# Substitutions in a helical minibinder against a putative Arcicella antitoxin

The target is a putative toxin-antitoxin system antitoxin component (TIGR02293 family) from Arcicella, and the sequence used may be one domain of it. The site lies in its C-terminal portion and spans both helices and loops.

Target sequence: MKTQNILPIPTLIVLLGGQTIINREIRHDFDLIEIAKEGLPKQALDSLAKQIAFSNKEMAEVLNISERTIQRYRDDQRLDKDASAKLIRLAKLYELGQETFGSLERFNGWMHSRVPALGGKRPTELLDTSLGYEIIERELIYIEHGLFS

Starting binder: MSEEERRALELLKEMRIAVFEALNQLFIELQKVGLSEEEALEIVQGLLREARKIFREAEREVREIFRRR

Co-folded model of the target and the binder:
């Protein structure tokens, strides 16, 4: 039997809509910079939003664009660099969370629940700043490693 | 690390996640029975601090058990 020498599709690619939407090999973080500069298609935004259970309002807040802007995009229209980079940042967070919690469904639940470790806030409320992402990522490290390092 | 040690640590991680999820739910349920958000937060954050200490010690114990082998 011939074994194809194909790596599994990274979770990041799956979250952004799969290889039909993200038809690029991602080997390094530099590849993500180039993808952001080219702009992600609206289809990637819609795919991520569906998988992580975000409304258009929530996506607009995270991407720092208006809901009307999201509604105006054609499916193949590319987001600008800033919105694309934020979408990639969000997808990378969910890749980590899925790995930590063992499933996207569990992580989605945690992201939308009020978390006492975060002062009773929902993690999704923190996604409008880099500090918020860092706080969530730190909590994921605690969960993954039992606060040992 | 041996495969057995890795598996034991994975089991502890799964239990840790389940406990934290239950504590998050307790935070919600306490408010439903009439506690303020502040009151519920104080109780659950206290429980969370203790749970983290317990799991940290359990992880240390697992690693020590396998180190002795």

The binder has 69 residues arranged in two helices, so every residue numbered 99 or higher belongs to the target. The site offers nonpolar side chains at Phe101 and Ile143, positive charges at Arg106 and Arg114, negative charges at Glu139 and Glu144, and a loop around Pro116.

All structures and binding changes described here are computational predictions, not measurements. Each step modifies the best design so far, called the reference, and is compared with it.

## Step 1: Arg17

The first step puts arginine in place of Ile17, which rests against the target's Phe101, Arg106 and Ile143 from helix 1. With arginine installed, the design is predicted to be a far inferior binder, and it is set aside. No reliable bound arrangement emerges. A positive charge probably fits poorly between two nonpolar side chains and another arginine.

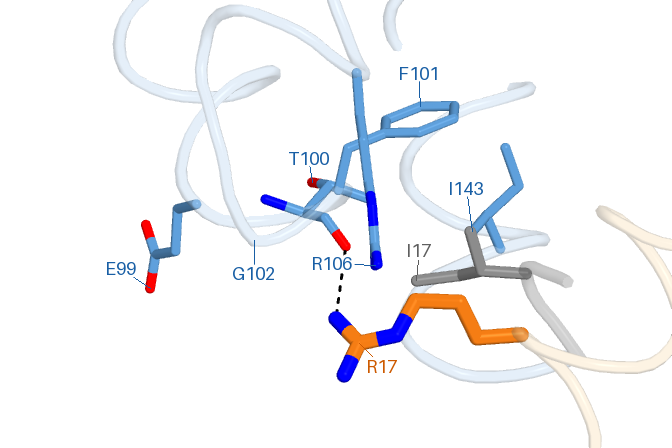
Arginine (orange) in place of Ile17 (gray), with target residues including Phe101, Arg106 and Ile143 in blue. These views use one predicted model apiece and draw its polar contacts as dashes; the description keeps to bonds found in a majority of the models.

## Step 2: Asp14, Gln16 and Arg24

Helix 1 receives aspartate in place of Glu14, glutamine in place of Arg16 and arginine in place of Asn24. The original residues, respectively, form a salt bridge with Arg106, hydrogen-bond to the backbone of Ile143 and Glu144, and lie against Pro116. This variant is expected to bind much less tightly than the reference. Its placement is uncertain, and no single substitution can be blamed.

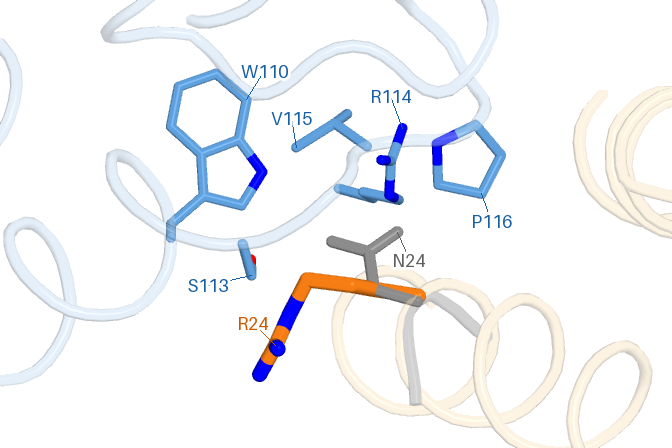
Arginine in place of Asn24, near the target's Trp110 and Ser113 to Pro116.

## Step 3: Met31

Methionine goes in place of Gln31, a helix 1 residue without a consistent target partner. The predicted interaction benefits, and the variant becomes the reference. Met31 only grazes the target's Arg114, which hardly explains the gain, although methionine's good helix-forming tendency may contribute.

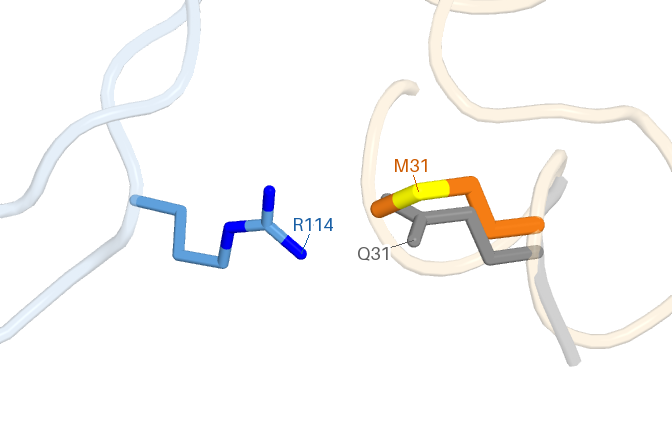
Methionine in place of Gln31, beside the target's Arg114.

## Step 4: His13, Tyr17 and Met24

This step combines histidine in place of Lys13, tyrosine in place of Ile17 and methionine in place of Asn24. Lys13 hydrogen-bonds to the Thr100 backbone and pairs with Glu144, Ile17 meets the Phe101 patch, and Asn24 touches Pro116. The calculation estimates greatly diminished binding, so the reference stands. No dependable complex results; tyrosine may be too bulky, and histidine may be unable to maintain the salt bridge.

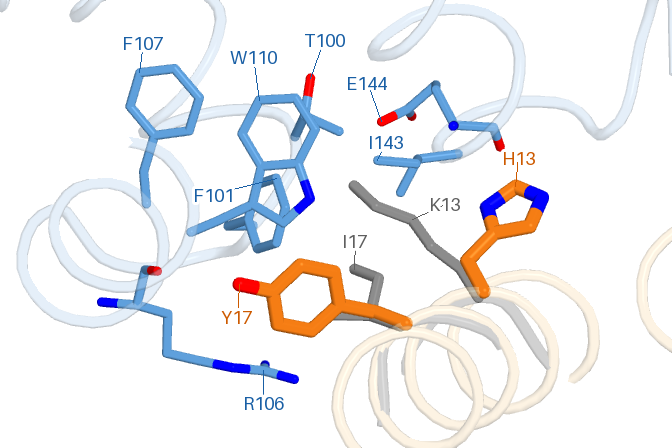
Tyrosine in place of Ile17 and histidine in place of Lys13, overlaid on the earlier design's pose near the target's Thr100, Phe101 and Glu144.

## Step 5: Phe37 and Phe41

Helix 2 takes phenylalanine in place of both Glu37, which pairs with the target's Arg114, and Leu41, which lies against Pro116 and Gly119. Applied to the reference, the pair strongly disfavors predicted binding and is dropped. The binder cannot be placed with confidence, perhaps because a salt bridge is lost or two rings crowd the loop.

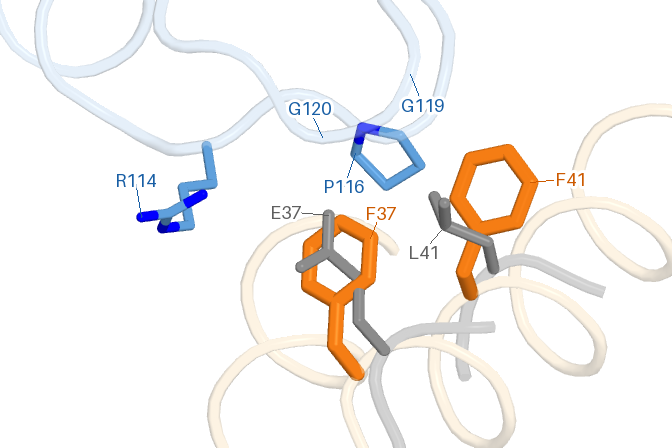
Phenylalanine in place of Leu41 and Glu37, near the target's Arg114, Pro116 and Gly119.

## Step 6: Arg13 and Glu60

Arginine goes in place of Lys13, the partner of Thr100 and Glu144, and glutamate in place of Arg60, which has no lasting contact from helix 2. If we introduce both, the prediction is looser binding, and neither is kept. Arg13 retains the Glu144 salt bridge and bonds to the backbone of Glu99 and Thr100, but loses lysine's packing, while Ile17 loses its packing against Arg106. The broader arginine head may fit less closely, though Glu60 could also contribute.

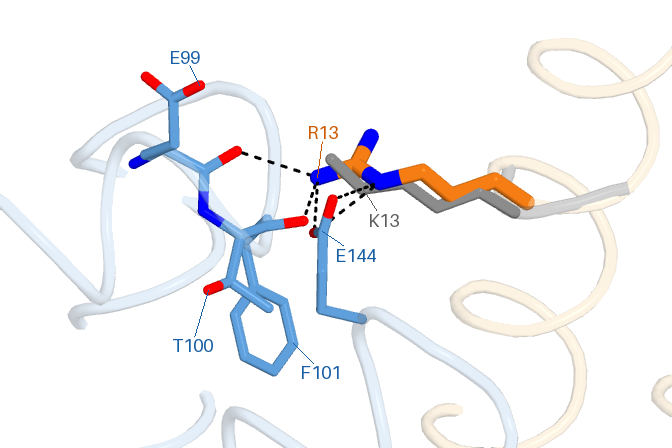
Arginine in place of Lys13, near the target's Glu99, Thr100 and Glu144.

## Step 7: Asp14, Thr41 and Ser52

The substitutions are aspartate in place of Glu14, threonine in place of Leu41 and serine in place of Arg52. Glu14 pairs with Arg106, Leu41 covers Pro116 and Gly119, and Arg52 pairs with Glu139 while leaning on Tyr142. With these installed, the design is predicted to be a roughly equivalent binder, and the reference stays.

Asp14 preserves the salt bridge, Thr41 still meets Pro116, and Ser52 reaches Phe148 and the Gly146 backbone. The binder's Phe20 gains aromatic partners as Lys13 and Asn24 lose contacts, so gains and losses plausibly cancel.

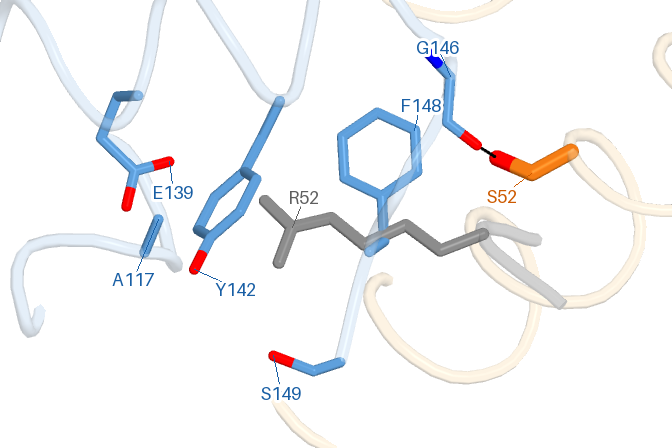
Serine in place of Arg52, near the target's Glu139, Tyr142, Gly146 and Phe148.

## Step 8: Asn17 and Ile19

Asparagine goes in place of Ile17, on the Phe101 patch, and isoleucine in place of Val19, which has no regular target contact. The variant is modelled as binding far less tightly and is discarded. It has no well-defined bound position. Burying a polar amide at position 17 seems the likelier cause, although the substitutions are not separated.

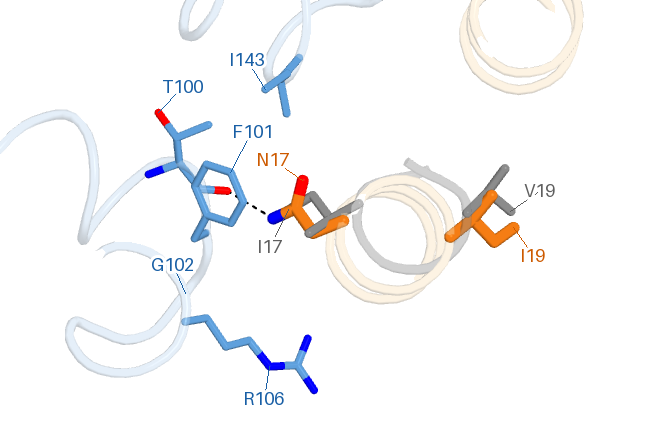
Asparagine in place of Ile17 and isoleucine in place of Val19, with the target's Phe101, Arg106 and Ile143.

## Step 9: Pro17, Ala27 and Tyr45

Here proline stands in place of Ile17, alanine in place of Phe27 and tyrosine in place of Gln45. Ile17 occupies the Phe101 patch, Phe27 covers Arg114, Pro116 and Gly120, and Gln45 hydrogen-bonds to the Pro116 backbone. The computed interaction suffers severely, leaving the reference unchanged. No trustworthy complex is available, but proline probably distorts helix 1, and the other substitutions may loosen the hold on the loop.

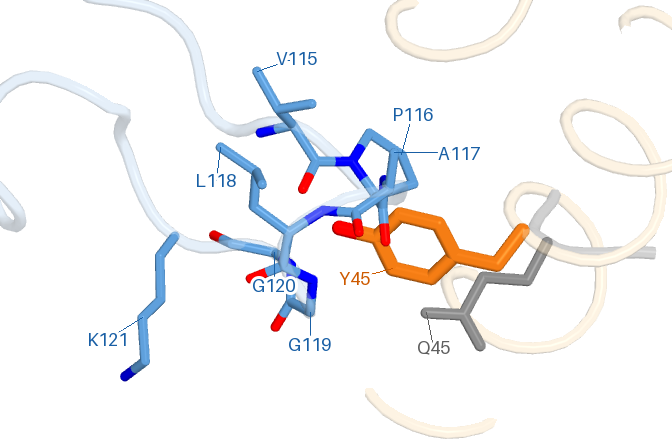
Tyrosine in place of Gln45, overlaid on the earlier design's pose beside the target's Val115 to Lys121.

## Step 10: Glu18, Ala44 and Ala59

This step puts glutamate in place of Ala18 and alanine in place of both Val44 and Glu59. Val44 rests on Pro116, whereas Ala18 and Glu59 merely brush Arg106 and His145, respectively. The calculation estimates improved binding, and all three are carried forward.

Ala44 still meets Pro116, Glu18 only skims Arg106, Ala59 has no stable partner, and the binder's Asn24 gains contact with Val115. A smaller residue at 44 may let the loop settle, or Glu18 may attract Arg106 at a distance, but the credit cannot be assigned.

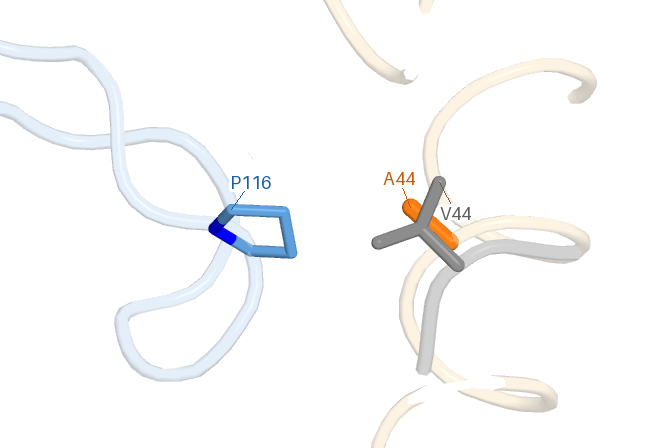
Alanine in place of Val44, beside the target's Pro116.

## Step 11: Asp48 and Gly56

Helix 2 receives aspartate in place of Leu48, which contacts the target's Ala117, and glycine in place of Arg56, which contacts Leu147. Applied to the reference, the pair favors predicted binding and is adopted.

Both new residues touch the target only lightly. However, the binder's Arg16 and Phe20 now lie against Tyr142, and Arg52 gains a backbone hydrogen bond to it. Shorter side chains may permit closer seating around this tyrosine, outweighing the usual cost of aspartate and glycine in a helix.

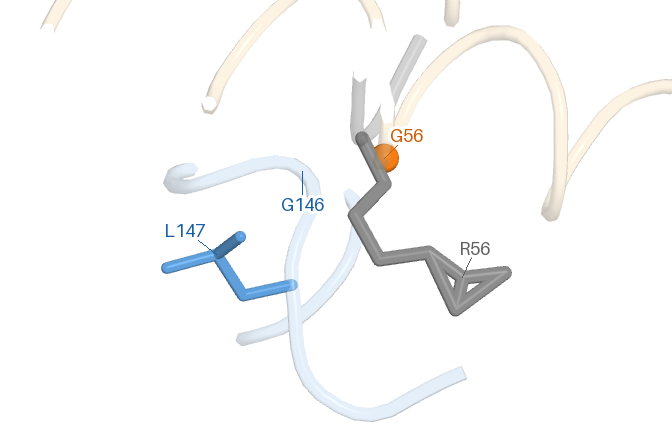
Glycine in place of Arg56, near the target's Gly146 and Leu147.

## Step 12: Thr24 and Val60

Threonine goes in place of Asn24, now against Val115, and valine in place of Arg60, which grazes Leu147. If we introduce both, looser binding is expected, so the reference stands. Thr24 meets Ser113 and Val115, Val60 remains marginal, and the binder's Ile28 loses Arg114. Both new residues are beta-branched, which may strain their helices.

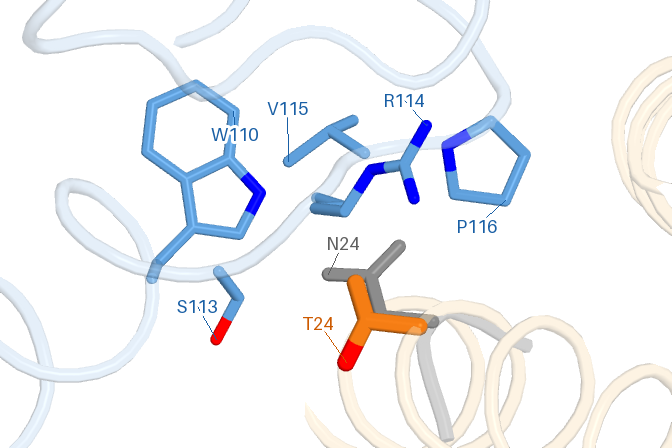
Threonine in place of Asn24, near the target's Ser113, Arg114 and Val115.

## Step 13: Val28

Valine goes in place of Ile28, which leans on the target's Arg114 from helix 1. With valine installed, the design is predicted to be a comparable binder and is not adopted. Val28 has no persistent contact, suggesting that this packing contributes little and is unlikely to explain step 12 alone.

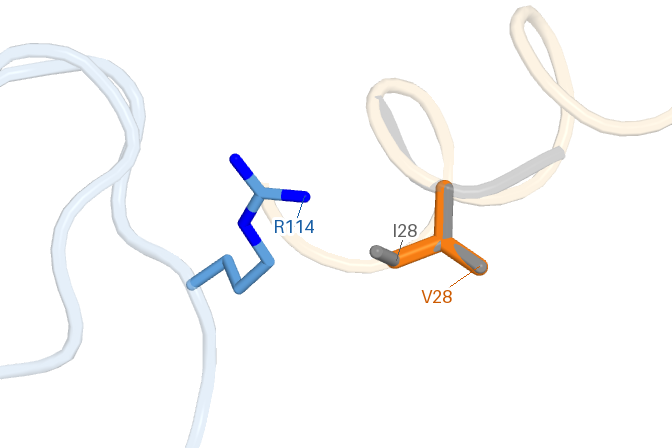
Valine in place of Ile28, with the target's Arg114.

## Step 14: Gly22

Glycine goes in place of Ala22, a helix 1 residue outside the interface. The variant is computed to bind about as tightly as the reference, which is retained. Gly22 also lacks a target partner, and the helix apparently tolerates the added flexibility.

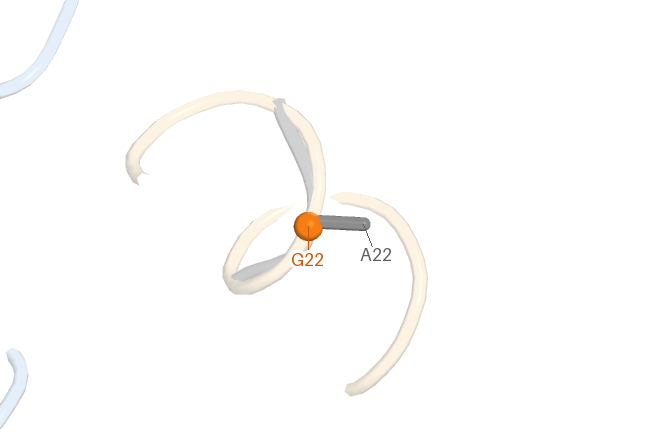
Glycine in place of Ala22, with no target residue near enough to be drawn.

## Step 15: Gln31 and Leu48

Glutamine in place of Met31 and leucine in place of Asp48 restore two starting residues, at positions that lightly touch Arg114 and Ala117, respectively. The predicted interaction suffers, so Met31 and Asp48 stay.

Leu48 again rests on Ala117 and Asn24 regains Pro116, but the Tyr142 contacts acquired in step 11 disappear although Gly56 remains. This suggests that position 48 influences the seating, though losing Met31 could also account for the decline.

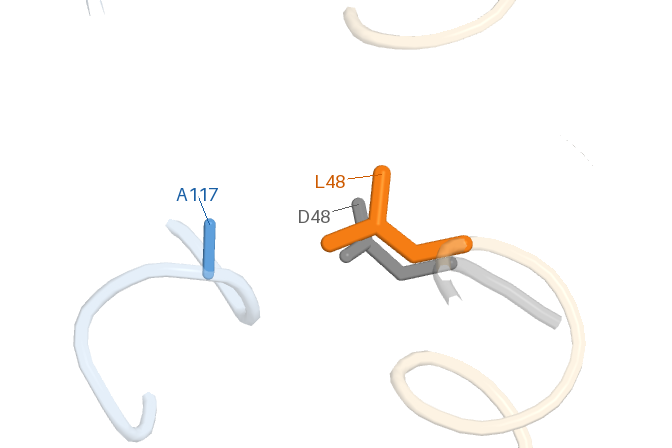
Leucine in place of Asp48, beside the target's Ala117.

## Step 16: His24 and Ala37

Histidine goes in place of Asn24, which contacts Val115, and alanine in place of Glu37, the salt-bridge partner of Arg114. The calculation estimates sharply diminished binding, and the pair is rejected.

His24 meets Ser113 and bonds to the Arg114 backbone, while Ala37 scarcely reaches that arginine. The binder's Ile17 and Glu21 lose packing against Arg106, and Phe27 against Pro116. Removal of the Glu37 charge, shared with step 5, is a plausible cause, though it is not isolated.

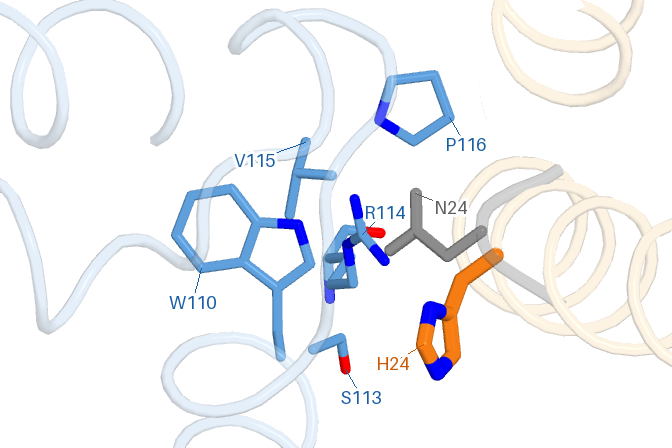
Histidine in place of Asn24, near the target's Ser113, Arg114 and Val115.

## Step 17: Tyr16, Glu22 and Glu59

This step puts tyrosine in place of Arg16 and glutamate in place of both Ala22 and Ala59. Arg16 lies against Tyr142 and Gly146 and bonds to the backbone of Ile143 and Glu144; Ala22 has no partner, and Ala59 now brushes His145 and Gly146. Applied to the reference, the set disfavors modelled binding and is dropped.

Tyr16 only rests on Ile143, and Phe20 and Arg52 lose their recently gained Tyr142 contacts. New contacts, including those of Glu59 with Leu147 and Phe148, apparently fail to offset these losses and the missing Arg16 hydrogen bonds.

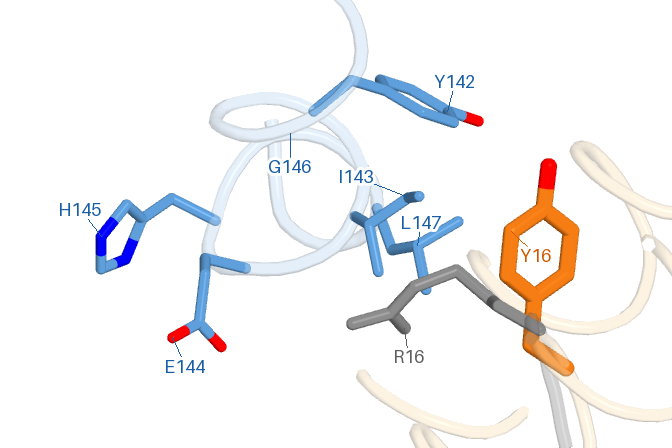
Tyrosine in place of Arg16, beside the target's Tyr142 to Leu147.

## Step 18: Ile20

Isoleucine goes in place of Phe20, which meets the target's Tyr142 and Ile143 from helix 1. If we introduce it, predicted binding holds about steady, and Phe20 is retained. Ile20 keeps only the Ile143 contact, so a nonpolar side chain without a ring seems sufficient.

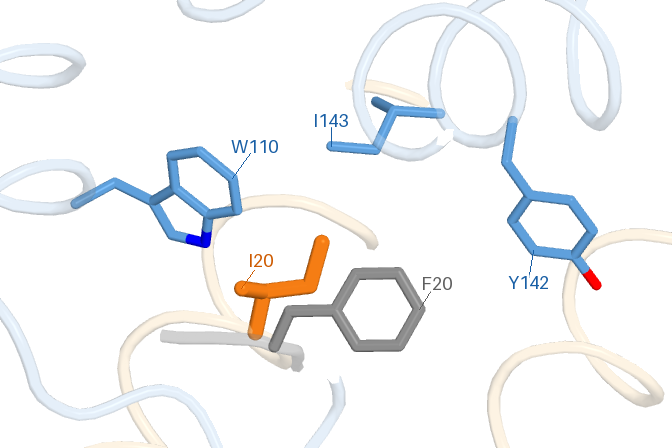
Isoleucine in place of Phe20, near the target's Trp110, Tyr142 and Ile143.

## Step 19: Arg17, His45 and Tyr59

Arginine goes in place of Ile17, histidine in place of Gln45 and tyrosine in place of Ala59. The outgoing residues, respectively, occupy the Phe101 patch, bond to the Pro116 backbone, and skim His145 and Gly146. With these installed, the design is predicted to be a much poorer binder and is not kept. Its bound arrangement is unresolved. Given step 1, Arg17 alone could explain the loss.

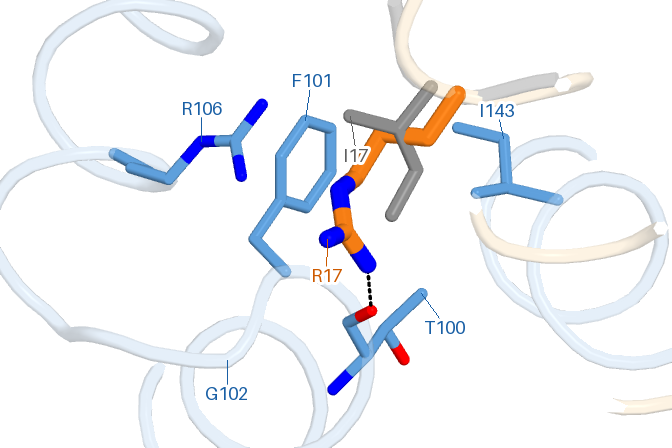
Arginine in place of Ile17, near the target's Phe101, Arg106 and Ile143.

## The final design

The best design is the reference established in step 11. It differs from the start by Glu18, Met31, Ala44, Asp48, Gly56 and Ala59, has a confidently modelled interface, and is predicted to bind far better.

Final binder: MSEEERRALELLKEMRIEVFEALNQLFIELMKVGLSEEEALEIAQGLDREARKIFGEAAREVREIFRRR

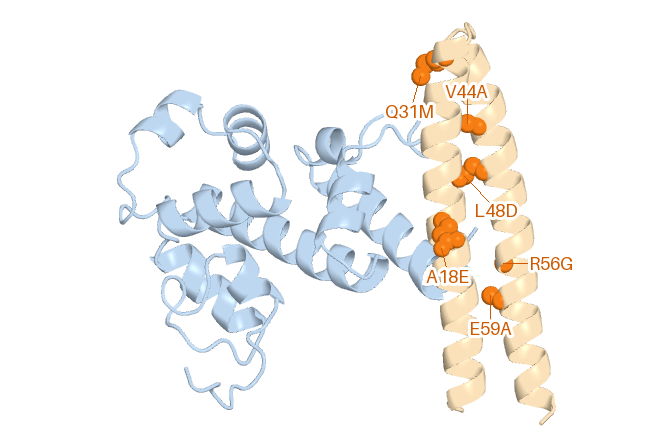
The whole final complex, with the target pale blue, the binder pale orange and side chains that differ from the start as orange spheres.

## What this target wants from a binder

The predictions favor a medium-sized aliphatic residue at binder position 17, against the target's Phe101, Arg106 and Ile143. Every variant with a charged, polar, aromatic or proline residue there fares far worse, although only arginine is tested alone. Around it, they favor Lys13 for Thr100 and Glu144, Arg16 for the backbone of Ile143 and Glu144, and a nonpolar residue at 20. Acidic residues at 14 and 21 complement Arg106.

At the target's loop, the favored design keeps Asn24 against Val115, Glu37 paired with Arg114, and Phe27, Leu41 and Gln45 around Pro116. Replacing Asn24 or Glu37 always accompanies weaker predicted binding, though only in combined substitutions.

The predicted gains come from around these core contacts: methionine at 31, and combinations that include smaller side chains at 44, 48, 56 and 59. Overall, the predictions favor reducing bulk at these helix 2 positions while avoiding changes that disturb Ile17, remove the Glu37 charge or sacrifice the hydrogen bonds of Arg16.